Scientist: Our target is a DUF4252 domain-containing protein from Bacteroidota, possibly just one domain of it, and the binder is a nanobody.

Target sequence: MAIRKSKEKKLQVQDTLENVREKSMSALNQGGFKKIENNDNLNQIRAKFNNFFVVGNIEIIFAKNDDGVDINLKSTANADNIFALFSSPNDKIMKSFTDNY

Starting nanobody: EVQLVESGGGLVQPGGSLRLSCTTSTSLFRLYIMGWYRQAPGKQRELVASINTKGSTNYADSMKGRFTISRDNARNTVFLEMNNLTTEDTAVYYCNALRLLTFSPGDDYWGQGTQVTVSS

Where is the site?

Colleague: It spans the target's strand K9 to V13, loop residues Q14 and D15, a helical face from N19 to Q30, and the C-terminal T98 to Y101. Numbering is sequential along each chain, not by an antibody scheme. All structures here are computed models, and binding effects are predicted from them, not measured.

Scientist: Binder S50, in CDR2, grazes target K23. Does the S50E mutant show enhanced affinity over the starting design?

Colleague: No, predicted affinity is greatly diminished, and no reliable pose emerges. Glutamate might seem a natural partner for lysine, but it may lack room here, or be costly to bury.

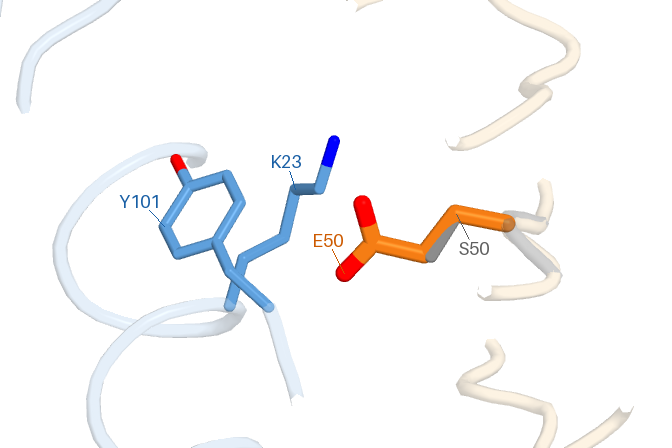
S50E overlaid on the earlier pose near target K23 and Y101, with the old side chain gray, the new one orange and target residues blue. Here and below, any dashes link polar atoms that lie close in one sampled model; the description keeps to bonds found in a majority of the models.

Scientist: In CDR1, I33 rests against target Y101. Is the effect of I33W on affinity positive, negative, or null?

Colleague: Strongly negative, in the prediction. The binder cannot be placed with confidence. Tryptophan is perhaps too bulky for the space isoleucine fills.

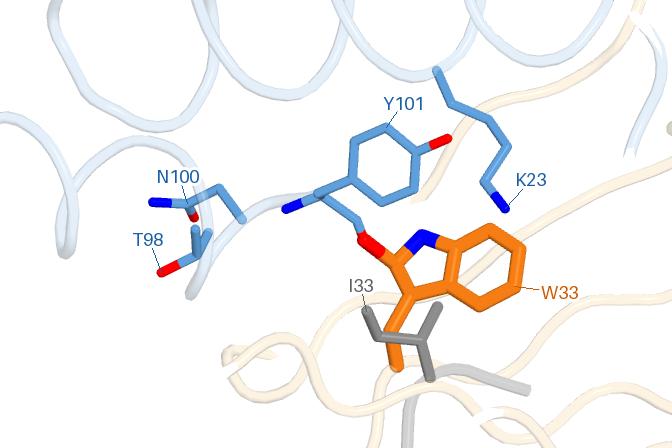
I33W with target K23, T98, N100 and Y101.

Scientist: T102 in CDR3 lightly touches target K9, M94 and T98. I'm deciding whether to order the T102N mutant. Does it bind better or worse than the running best?

Colleague: Neither, it's predicted to be about the same, so the starting design stays. N102 lies against target K9 and hydrogen-bonds to the K10 backbone. Binder F103 also settles against both lysines and pairs its backbone with K10. These added contacts bring no clear benefit.

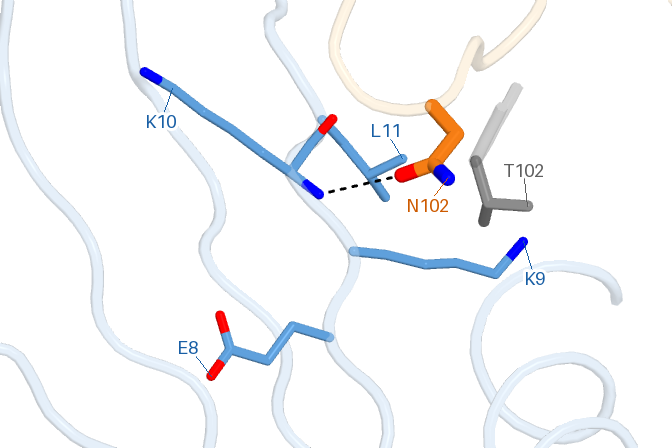
T102N with target E8, K9, K10 and L11, the old binder overlaid on the new pose.

Scientist: L100, also in CDR3, sits against target T98 and Y101. Tell me whether L100Y affects binding.

Colleague: It seems to: predicted binding weakens sharply, with no dependable pose. As at binder position 33, a large aromatic ring may not fit beside target Y101.

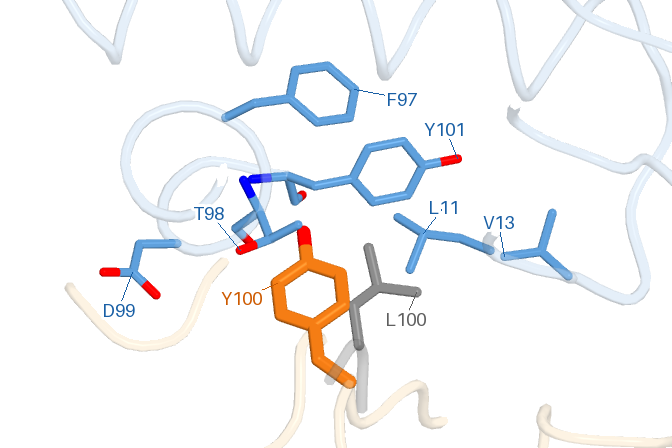
L100Y overlaid on the earlier pose, with target L11, V13, F97, T98, D99 and Y101.

Scientist: K54 in CDR2 brushes target D99 and N100, while F103 in CDR3 leans on target D91. Is binding gained or reduced with K54R plus F103D?

Colleague: Gained, by prediction, and this becomes the running best. R54 forms a salt bridge with D99, and both hydrogen-bonds to and presses against N100. D103 has no steady partner. Arginine's broad, charged tip plausibly suits those neighboring target residues, but neither replacement can be credited alone.

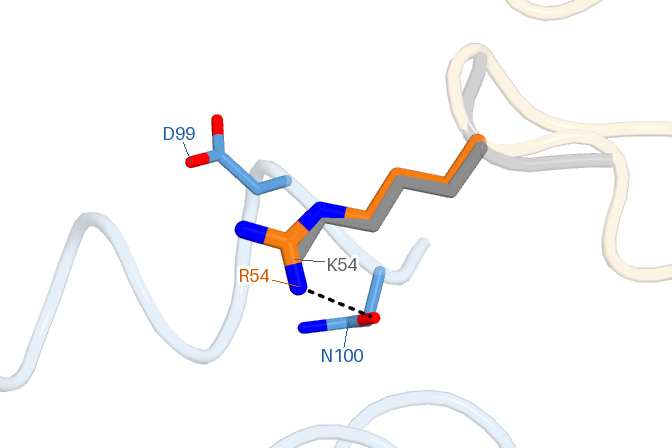
K54R with target D99 and N100.

Scientist: In that design's CDR3, L101 skims target K9 and L11, and T102 rests on target M94. Does the mutant with L101K and T102I show enhanced affinity over the running best?

Colleague: Yes, predicted affinity is enhanced, and both are carried forward. K101 only grazes target K10 and L11, while I102 lies against K9. Binder D103 now hydrogen-bonds to the K10 backbone, including through its own backbone, and R54 packs against target D99. Binder L100 and W110 lose their packing with target T98 and Q14, respectively. Together the replacements may seat CDR3 better along the target strand.

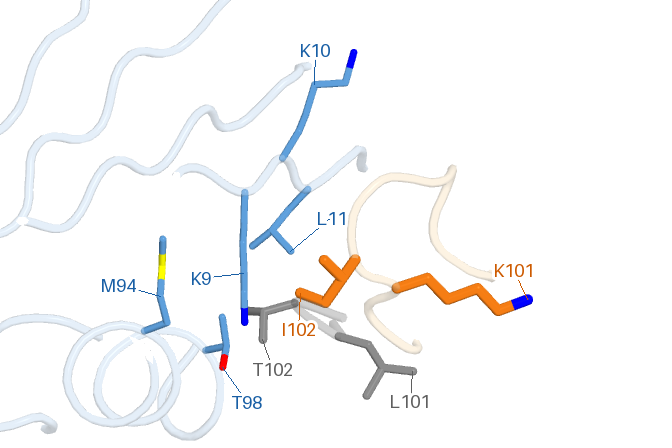
T102I and L101K with target K9, K10, L11, M94 and T98.

Scientist: So binder D103 now bonds to the backbone of target K10. Is the effect of D103P positive, negative, or null?

Colleague: Negative, with a large predicted loss. P103 merely brushes target K9. Binder P105 and G106 lose their packing and backbone bond, respectively, with target Q12, and W110 loses its hydrogen bond to target Q14. New packing on target M94, T98 and Y101 doesn't compensate. Proline has no backbone NH and restricts the chain, which probably disrupts the strand pairing.

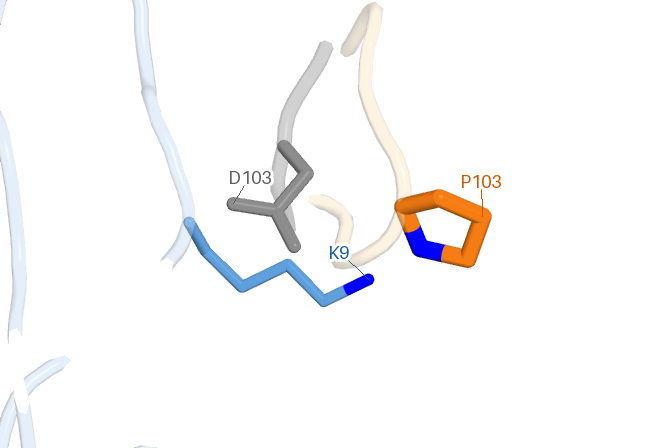
D103P with target K9, the old binder overlaid on the new pose.

Scientist: T53 in CDR2 just reaches target D99, and binder D103 holds the target's K10 backbone. If I order T53Y with D103E, should I expect better or worse binding?

Colleague: Much worse; predicted binding drops. Y53 gains packing and a hydrogen bond with D99, but E103 only skims target E8 and K10, and binder P105 and G106 again lose hold of target Q12. Keeping the charge at 103 may not be enough to keep the pairing, though the tyrosine could also be responsible.

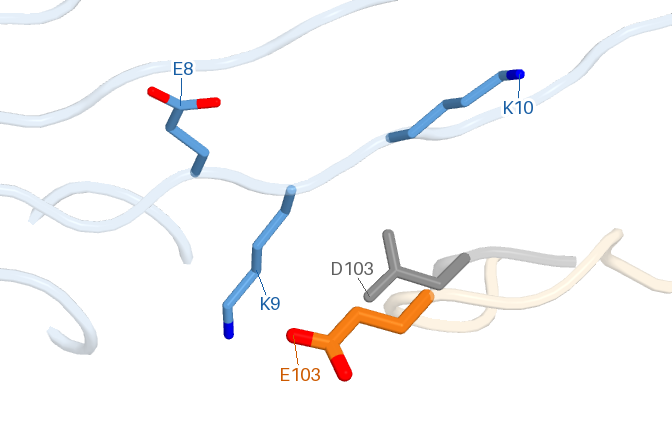
D103E with target E8, K9 and K10.

Scientist: S56 in CDR2 has faint contact with target Q30, as does S104 in CDR3 with target K10 and Q12. Tell me whether S56Y plus S104V affects binding.

Colleague: It doesn't appear to in the prediction, so neither is kept. Y56 rests against Q30, and V104 grazes Q12. These positions may be peripheral enough to accept larger neutral side chains.

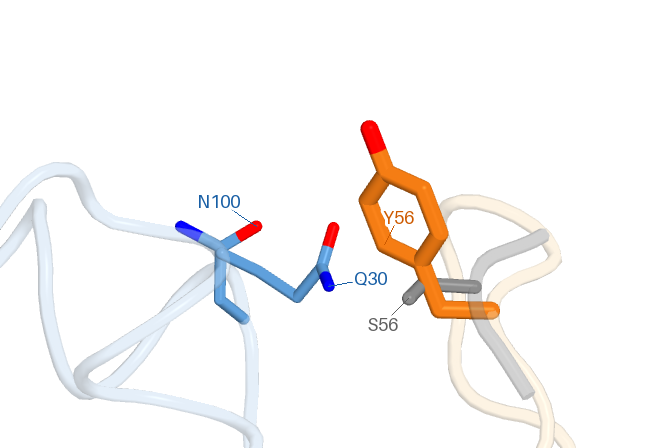
S56Y with target Q30 and N100.

Scientist: Binder R54 has its salt bridge and packing with target D99 and its hydrogen bond to N100. L98 in CDR3 sits on target V13. Is binding gained or reduced with R54K and L98Y?

Colleague: Greatly reduced, according to the prediction, and the pose is uncertain. Lysine may not reproduce arginine's bonding, or tyrosine may crowd V13. The pair doesn't separate these possibilities.

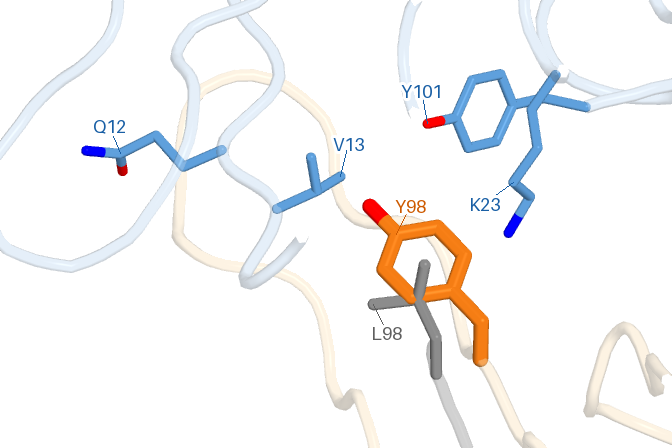
L98Y with target Q12, V13, K23 and Y101.

Scientist: Binder S56 grazes target Q30, and P105 in CDR3 lies against target Q12. Does the mutant with S56D and P105L show enhanced affinity?

Colleague: No, computed affinity is much diminished. D56 only brushes target Q30 and N100, and L105 finds no lasting contact. Binder L98 gains packing with target Y101, but G106 loses its backbone bond to target Q12, and R54 its salt bridge to target D99. Proline may have shaped the loop for pairing, and a nearby aspartate might draw the arginine away.

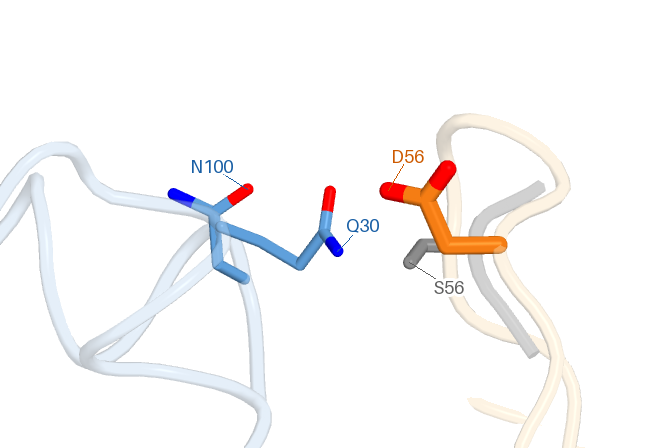
S56D with target Q30 and N100.

Scientist: N58 in CDR2 makes only glancing contact with E22, K23 and S26 on the target helix. Is the effect of N58L positive, negative, or null?

Colleague: Positive, in the prediction, making this the running best. L58 nestles against E22 and K23, and binder framework residue Y37 gains a hydrogen bond to K23. Charged side chains have nonpolar stems, and leucine probably covers these better than asparagine does.

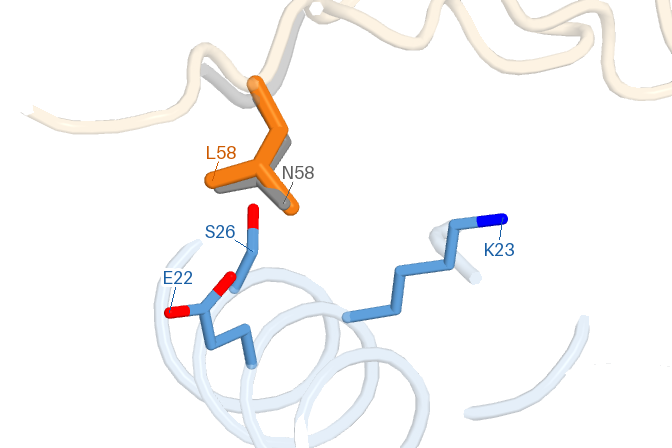
N58L with target E22, K23 and S26.

Scientist: In CDR2, N52 hydrogen-bonds to the backbone of target N100, while R54 bonds to N100 and leans on target D99. I'm considering ordering N52S with R54E. Better or worse?

Colleague: Worse; expected binding drops steeply. The binder takes a different pose, with S52 against target F53 and E54 against target F52. Serine may be too short to reach N100, and glutamate would likely repel D99.

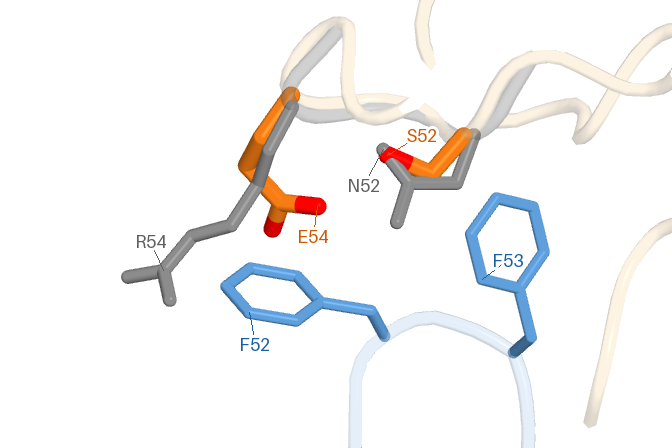
N52S and R54E with target F52 and F53, the old binder overlaid on the new pose.

Scientist: Binder S50 still grazes target K23. D108 in CDR3 rests on target Q14 and hydrogen-bonds to its backbone. Tell me whether S50Q with D108Q affects binding.

Colleague: It seems to: modelled binding weakens greatly, leaving no trustworthy pose. Glutamine could be too large at 50 even without a charge, or it could upset the Q14 contact at 108.

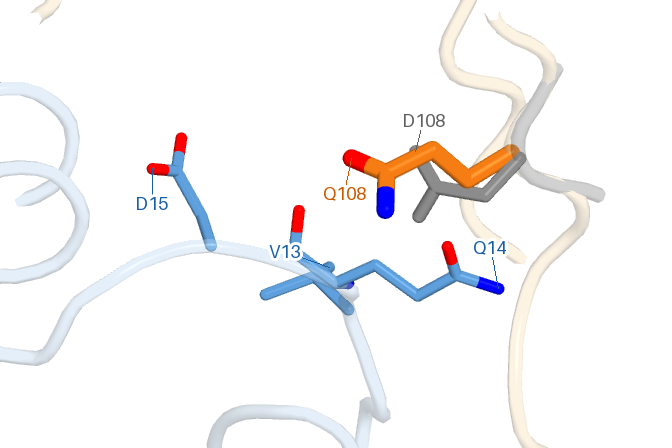
D108Q overlaid on the earlier pose, with target V13, Q14 and D15.

Scientist: With binder S50 near target K23 and binder P105 against target Q12, is binding gained or reduced by S50D plus P105E?

Colleague: Reduced, by a large predicted margin. There is no reliable pose to explain why. The result fits a need for a small residue at 50 and a rigid one at 105, without isolating either.

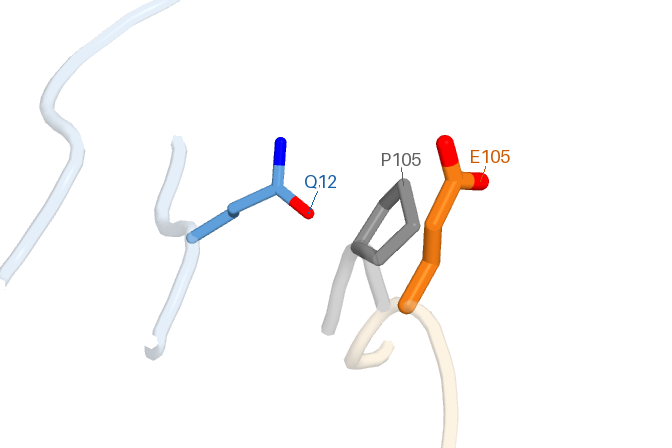
P105E overlaid on the earlier pose, with target Q12.

Scientist: Binder L98 contacts target V13, and binder D103 pairs with target K10. Does the mutant with L98I and D103F show enhanced affinity over the running best?

Colleague: No, predicted affinity is severely diminished, and the binder's placement is unclear. Isoleucine branches closer to the backbone and may fit V13 poorly, while phenylalanine cannot make aspartate's side-chain hydrogen bonds. Either could matter.

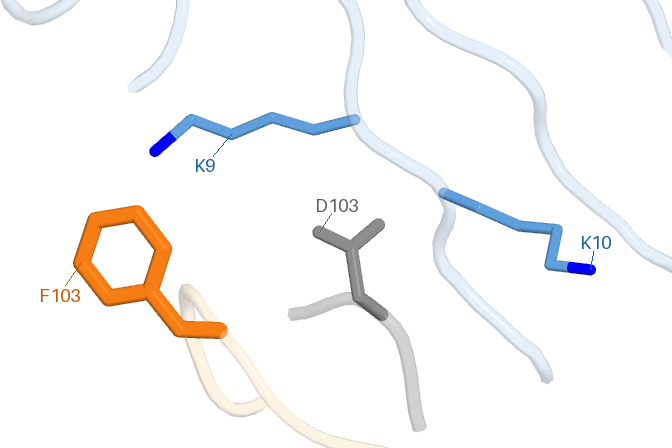
D103F overlaid on the earlier pose, with target K9 and K10.

Scientist: Which design is best overall?

Colleague: The one carrying K54R, N58L, L101K, T102I and F103D. It is predicted to bind far better than the start, with a confidently modelled interface.

Final sequence: EVQLVESGGGLVQPGGSLRLSCTTSTSLFRLYIMGWYRQAPGKQRELVASINTRGSTLYADSMKGRFTISRDNARNTVFLEMNNLTTEDTAVYYCNALRLKIDSPGDDYWGQGTQVTVSS

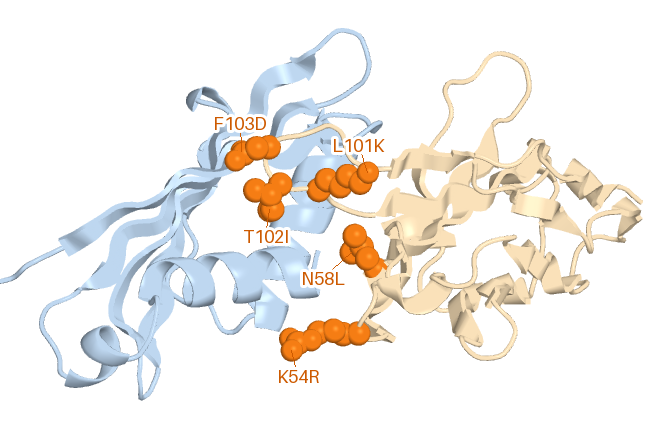
The whole final complex, with the target pale blue, the binder pale orange and side chains that differ from the start as orange spheres.

Scientist: What does this target want from a binder?

Colleague: The predictions favor a CDR3 that follows the target strand: nonpolar I102 on target K9, short polar D103 bonded to K10, rigid P105 and small G106 at Q12, and D108 at Q14. They favor aliphatic side chains at binder 33, 98 and 100, around target L11, V13 and Y101. In CDR2 they favor N52 and R54 facing target D99 and N100, and leucine at 58 against the helix, the only gain traced to a single replacement. Binder framework residues Y37, L47 and W110 also make contacts, though their preferences are untested.

The predictions argue against large aromatics at binder 33 and 100, glutamate at 50, and proline at 103. Less certainly, since the evidence comes from paired replacements, they disfavor other enlargements at 50, acidic residues at 54 or 56, and replacing L98, D103 or P105. Extra contacts alone don't ensure a predicted gain, especially when the pairing along the target strand is lost.